The target was a histidine kinase from Pseudomonadota, possibly a single domain of it.

Target sequence: MAVVLVVDDEVGIATLLEDVLQDEGHRVLTASNGRQALDRIATERPDLILSDFMMPVMDGAALVSALSASPDLTDIPVILMSSLPEAAIAERCNGHAAFLRKPFNIFDVVETVAKLIPDAGGPADPEQ

Starting minibinder sequence: QSLRVEITEKKENSVKFTVEVNGKRKEVTVDLSKAKPFQKEEGYGAMTQVVEVNGYRVKIWVQVYLKDGKLEVVSFYARARKLQ

In silico complex, binder last:
Amino acid sequence: MAVVLVVDDEVGIATLLEDVLQDEGHRVLTASNGRQALDRIATERPDLILSDFMMPVMDGAALVSALSASPDLTDIPVILMSSLPEAAIAERCNGHAAFLRKPFNIFDVVETVAKLIPDAGGPADPEQ
Amino acid sequence: QSLRVEITEKKENSVKFTVEVNGKRKEVTVDLSKAKPFQKEEGYGAMTQVVEVNGYRVKIWVQVYLKDGKLEVVSFYARARKLQ
Repeated sequence: MAVVLVVDDEVGIATLLEDVLQDEGHRVLTASNGRQALDRIATERPDLILSDFMMPVMDGAALVSALSASPDLTDIPVILMSSLPEAAIAERCNGHAAFLRKPFNIFDVVETVAKLIPDAGGPADPEQ
Repeated sequence: QSLRVEITEKKENSVKFTVEVNGKRKEVTVDLSKAKPFQKEEGYGAMTQVVEVNGYRVKIWVQVYLKDGKLEVVSFYARARKLQ
């Protein structure tokens, strides 16, 4: 079990990811942009952040940059999501731990989250 | 437990899943028009479907794409949990 922050201004995507990750046994926090994400982080520090790249107010690149500037937050893994290819975001962001191209396979989200959670208290060994 | 979930029939606004747990099967037809949109005119939506098979609760997450009035399944994911 881990605390996962989902940051996406598309409510349907955020709701889908929240439901999937809760079913995997995680506690899920949500935010609709980078500013709101930082407010949530100040209230409760997540173990992992799953964030859209293109967001109003404060985008994913700015969010990653803000986290990198704080010693307490710089080690939180960030998974970025975008309909743009990874090469297109690389000019603006290189501090993220993983990238998922939209439309993503739901299994790949679950697997990537499980791989990046500190202290890997995630799902049981998938190949039993 | 052995879990298999596959789409075995596609229609304009619905799909049929065949769900198998430990050799026992059920079919469920899912109305894709009930997927909740991602607040775009063209774009993604999501829905869930639950079915009980062979003493397990199987939850299916379905991601749907709307373009030009057509609904398509983009991906799905499923988990089975024992009913106790």

All structures and effects described here were computed, and none was confirmed by experiment.

Versus the starting design, the F38M mutant was predicted to be about as good a binder. The binder's loop residue F38 had rested against target G12 and I13, whereas methionine found no lasting contact, and binder S75 gained one with target I106. The aromatic ring appeared dispensable, and the starting design remained the current lead.

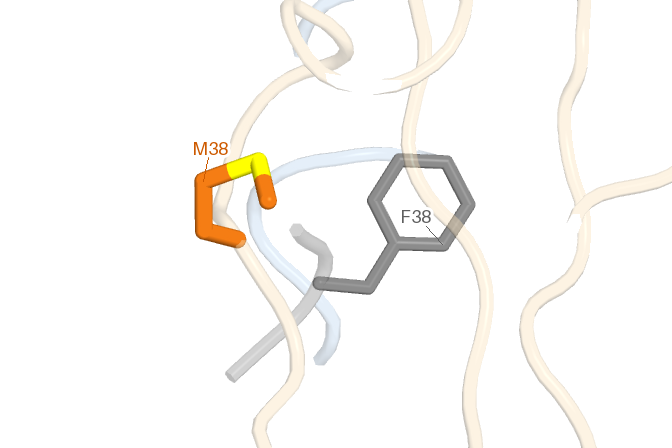
F38M is shown with the old binder laid onto the new pose, the old side chain gray and the new one orange; target residues, blue in close-ups, are too distant to be drawn. Here and below, any dashes link polar atoms that lie close in one sampled model; the text counts only contacts that most of the models share.

The K59Y mutant was predicted to bind the target far worse and was dropped. K59, on binder strand 5, had formed a salt bridge with target D19, and with tyrosine the complex could not be modelled reliably. Loss of the positive charge facing that aspartate was a plausible cause.

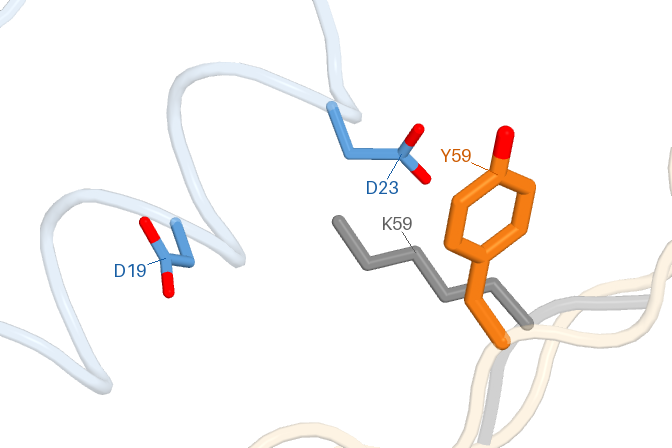
K59Y is shown with target D19 and D23.

Relative to the current lead, V74T was expected to bind better, and it was carried forward. On binder strand 6, valine had lain against target P103, while the more polar threonine only grazed P103 and F104. Binder Y44 gained contacts with target E10 and I13, as did binder S75 with target I106, so the benefit may have been indirect.

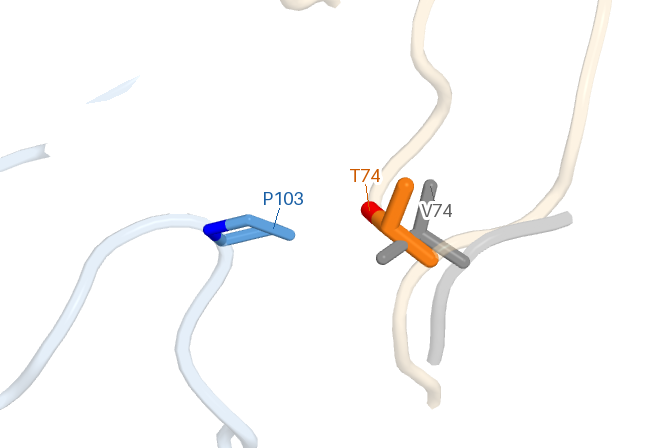
V74T is shown with target P103.

Carrying K36H and W61M, the binder was predicted to be far weaker than the current lead, which was retained. Its loop residue K36 had made no stable contact, but W61 on strand 5 had covered target L16, V20 and D23 and hydrogen-bonded to D19. The mutant could not be placed with confidence. Methionine lacks the broad ring and hydrogen-bond donor of tryptophan, a likely explanation, although the changes were not separated.

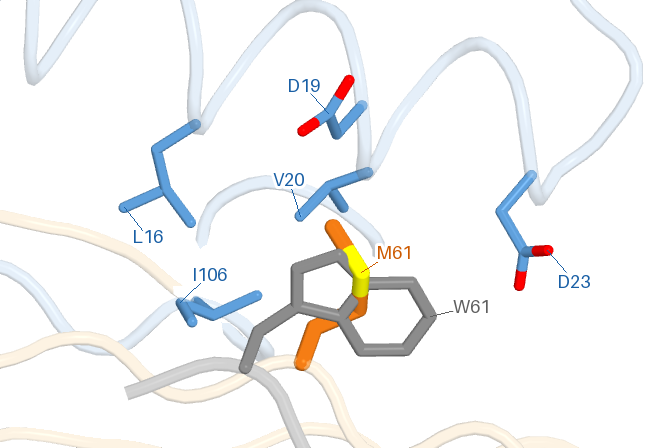
W61M is shown with target L16, D19, V20, D23 and I106.

As a variant of the current lead, the S75L and R79T mutant was a weaker predicted binder and was set aside. On binder strand 6, S75 had hydrogen-bonded to the backbone of target I106, whereas leucine merely brushed N105 and I106. Binder R79 had formed salt bridges with target D23 and E24, but threonine offered only a hydrogen bond to D23. The binder also shifted, and either loss of polar contacts could have contributed.

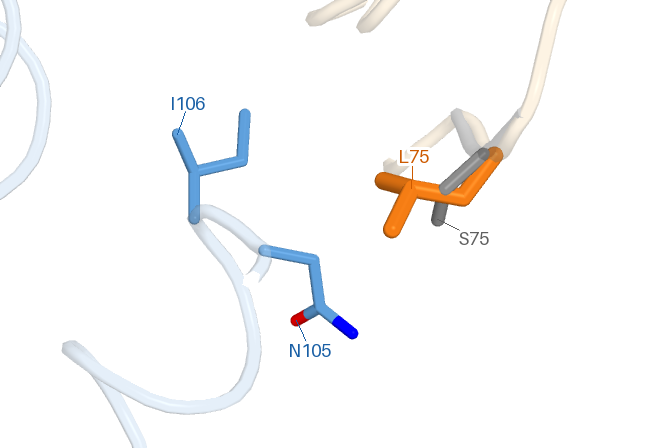
S75L is shown with target N105 and I106, the old binder laid onto the new pose.

Versus the current lead, the Q63M and S75L mutant was computed to bind about equally well and was not adopted. Methionine on binder strand 5 loosened the contact Q63 had made with target L16, while leucine lay against target I106 without serine's hydrogen bond. As the pose shifted, binder F38 replaced Y44 against target E10 and I13. S75L was thus tolerated here, suggesting that R79T had caused the preceding loss, unless Q63M compensated.

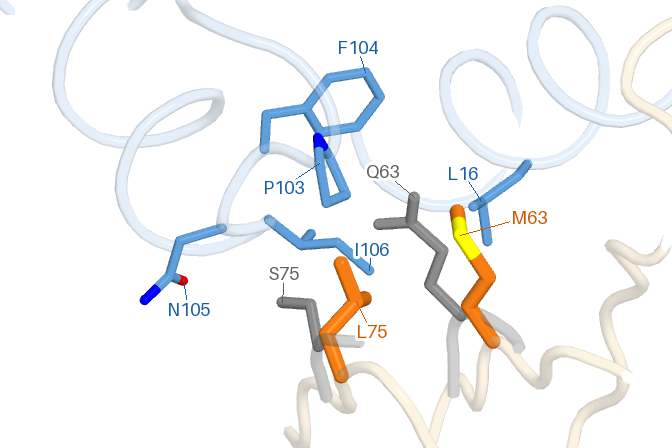
S75L and Q63M are shown with target L16, P103, F104, N105 and I106.

The K59N and Q63F mutant bound far worse in the prediction and was discarded. Binder K59 had paired with target D19 and binder Q63 had met target L16, but no reliable arrangement emerged for the mutant. Removal of the charge echoed K59Y, although crowding by the bulky phenylalanine was also possible.

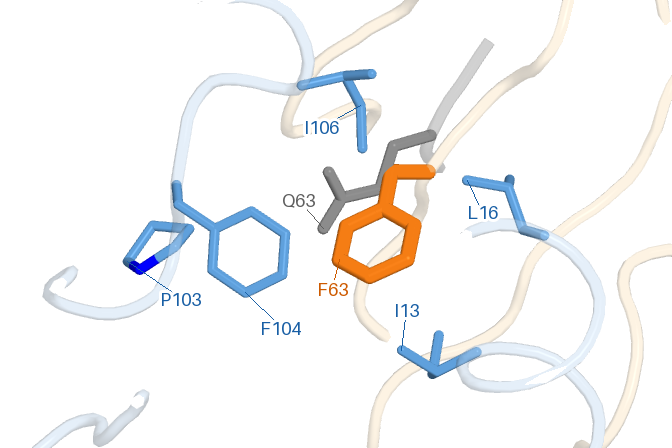
Q63F is shown with target I13, L16, P103, F104 and I106.

Relative to the current lead, F76G with A80T was predicted to bind worse and was not kept. On binder strand 6, position 76 only skimmed target I106 before and after, and position 80 held no stable contact. The contacts did not explain the result, though glycine may have destabilized the strand.

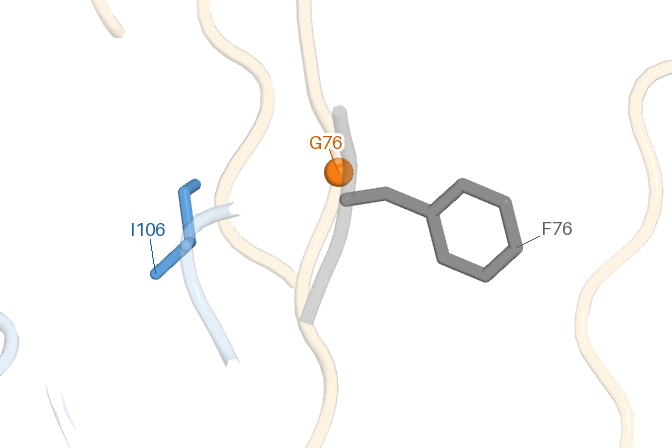
F76G is shown with target I106.

Carrying P37Y and A46P, the binder was predicted to be stronger and became the current lead. Its loop residue P37 had touched target V11 and G12, contacts that tyrosine did not maintain. On strand 4, alanine had reached only target L16, whereas proline spanned G12, T15 and L16. Wider coverage of this target helix may have outweighed the loss in the loop, but neither change was tested alone.

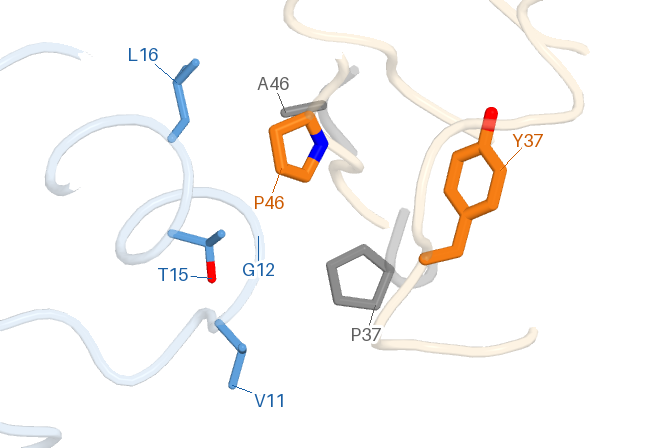
A46P and P37Y are shown with target V11, G12, T15 and L16.

As a variant of the current lead, the L3P and R4K mutant was expected to bind about as effectively, and the lead stood. Neither position, both on binder strand 1, engaged the target steadily before or after. Binder R79 stopped packing against target E24, at no evident cost.

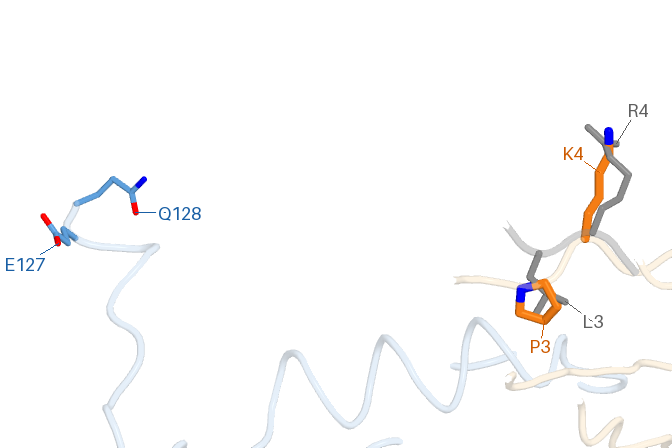
L3P and R4K are shown with target E127 and Q128.

Versus the current lead, the Q39K and Q63L mutant was the stronger predicted binder, and both changes were kept. In the binder's loop, Q39 had lacked a steady partner, while lysine formed a salt bridge with target E10. Leucine preserved glutamine's contacts with target L16 and F104 and presumably suited these nonpolar residues better. Binder S75 also gained a hydrogen bond to the backbone of target F104. Either change could have supplied the improvement.

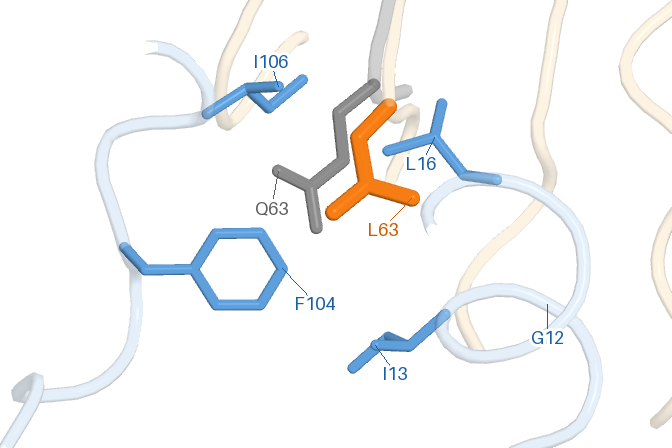
Q63L is shown with target G12, I13, L16, F104 and I106.

The E42T and T48V mutant was modelled as binding worse and was rejected. Binder loop position 42 went from no stable contact to a marginal one with target E10, and position 48 on strand 4 stayed at the fringe of target D19. The pose moved, separating binder F38, Y44 and P46 from target V11, G12 and T15, respectively. This may have outweighed contacts gained by binder W61 and Y77.

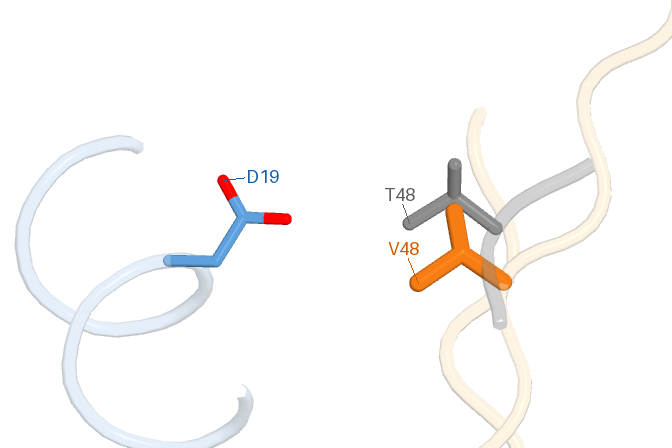
T48V is shown with target D19.

Relative to the current lead, Y44V with A80H was computed to bind worse and was dropped. Y44 on binder strand 4 had covered target E10, G12 and I13, of which the smaller valine reached only I13. Binder position 80 lost a faint contact with target E127, and the shifted pose lacked the salt bridge from binder K39 to target E10. The large ring at position 44 probably helped seat the binder, though its effect was not isolated.

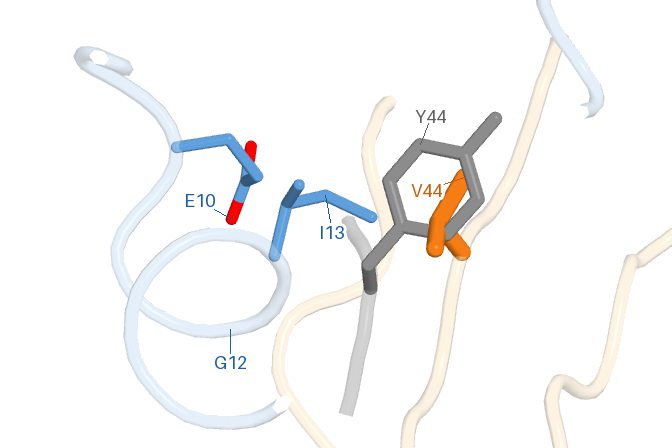
Y44V is shown with target E10, G12 and I13.

Carrying Q1F and R4H, the binder was expected to be weaker than the current lead, which stayed in place. Neither of these N-terminal positions held a lasting target contact in either design. Binder F38 lost target V11 and G12, and binder Y44 also lost G12, but how the changes caused this was unclear.

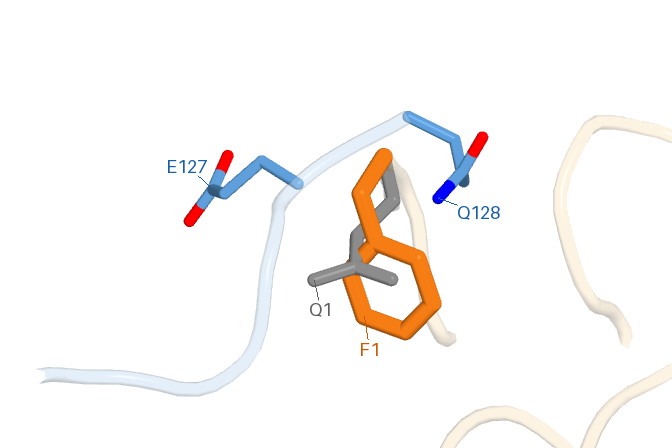
Q1F is shown with target E127 and Q128.

As a variant of the current lead, the P46Q and W61R mutant was a far weaker predicted binder and was discarded. Binder P46 had contacted target G12, T15 and L16, and binder W61 had lain across target D19, V20 and D23. The mutant yielded no trustworthy pose. Two flexible polar side chains were probably a poor match for the nonpolar part of this helix, despite the acidic residues available to arginine.

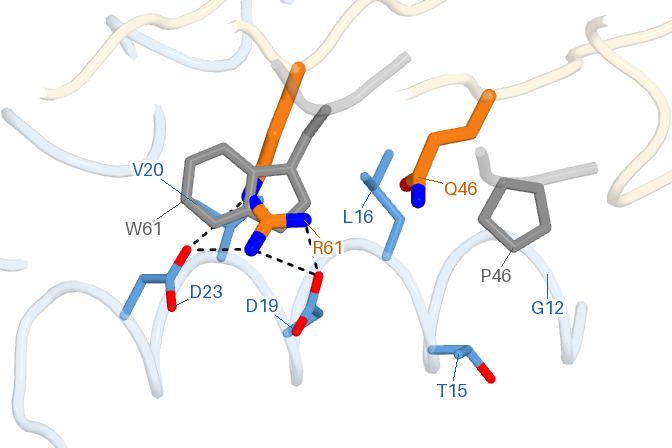
W61R and P46Q are shown with target G12, T15, L16, D19, V20 and D23.

Versus the current lead, the R4K and Y77R mutant was predicted to be much weaker and was not retained. Y77 on binder strand 6 had nestled among target V20, I106, F107 and V110 and hydrogen-bonded to E24. Arginine formed a salt bridge with E24 but gave up V20 and F107. Because R4K made no steady contact and had been tolerated alongside L3P, loss of the aromatic packing was the likelier cause.

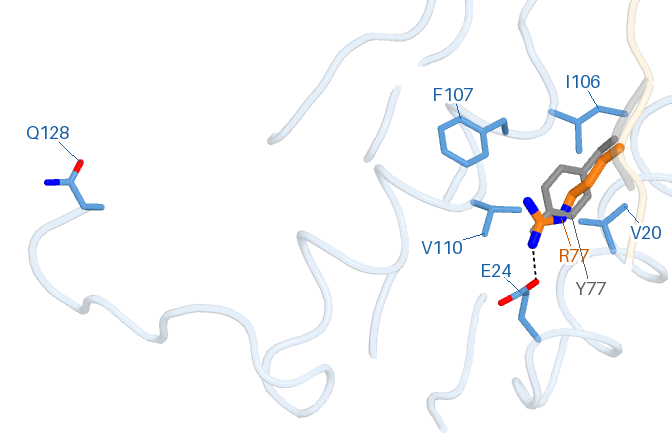
Y77R is shown with target V20, E24, I106, F107, V110 and Q128.

The K59R and W61N mutant was computed to bind far worse and was set aside. Arginine preserved the salt bridge to target D19, and asparagine still hydrogen-bonded to D19 and touched V20, but tryptophan's packing against D19 and D23 was gone. Binder F38 and K39 also lost contacts. The polar bonds therefore seemed insufficient without the large ring, although a cost from K59R could not be excluded.

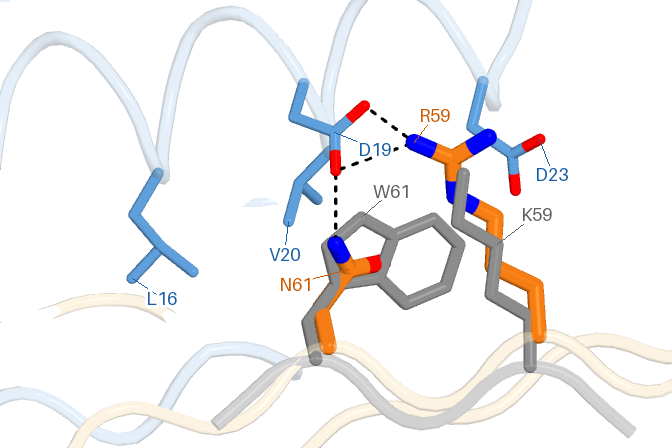
W61N and K59R are shown with target L16, D19, V20 and D23.

Relative to the current lead, F38M with M47V was predicted to bind better, and both changes were adopted. Binder position 38 gave up its contacts with target V11 and G12, and position 47 on strand 4 had no steady ones before or after. Binder Y37 now reached target V11 and T15, and binder W61 regained target L16, while the K39 salt bridge and some packing by Y44 and P46 were lost. F38M alone had been neutral in the starting design, so the gain may have depended on M47V or on intervening changes such as P37Y.

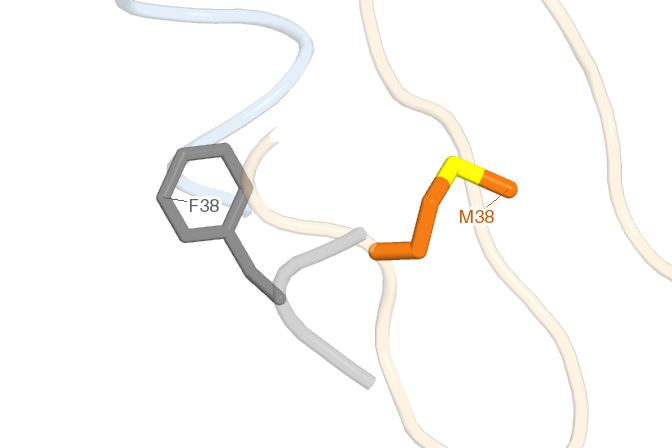
F38M is shown with the old binder laid onto the new pose and no target residue near enough to be drawn.

This last mutant was the best design overall. It carried P37Y, F38M, Q39K, A46P, M47V, Q63L and V74T, had a confidently modelled interface, and was predicted to bind far better than the starting design.

Final sequence: QSLRVEITEKKENSVKFTVEVNGKRKEVTVDLSKAKYMKKEEGYGPVTQVVEVNGYRVKIWVLVYLKDGKLEVTSFYARARKLQ

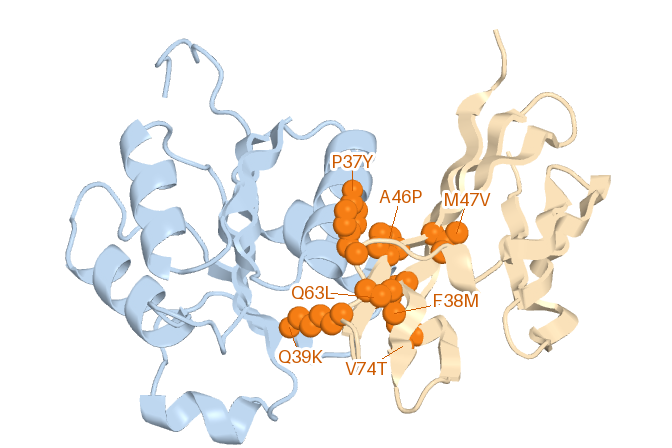
The final complex is shown with the target pale blue, the binder pale orange and the side chains that differ from the start as orange spheres.

The predictions favored a binder that covered the target's nonpolar surface around L16, V20, F104 and I106 and placed positive charges beside its acidic residues. Binder W61 and Y77 supplied large aromatic rings that also hydrogen-bonded to target D19 and E24, supported by the nonpolar P46 and L63. Binder K59 paired with target D19, R79 with target D23 and E24, and R81, which was never varied, with target D23. At the edges, the favored binder had tyrosines at 37 and 44 against the target stretch from E10 to T15, threonine at 74 beside target P103, and serine at 75 bonded to the backbone of target I106, although leucine was tolerated there in one pairing. The predictions argued against removing the charge at binder position 59 and, on the evidence of paired changes, against replacing the rings at 44, 61 or 77, shortening R79, or introducing glycine at 76. A salt bridge or hydrogen bond did not appear to make up for lost aromatic packing.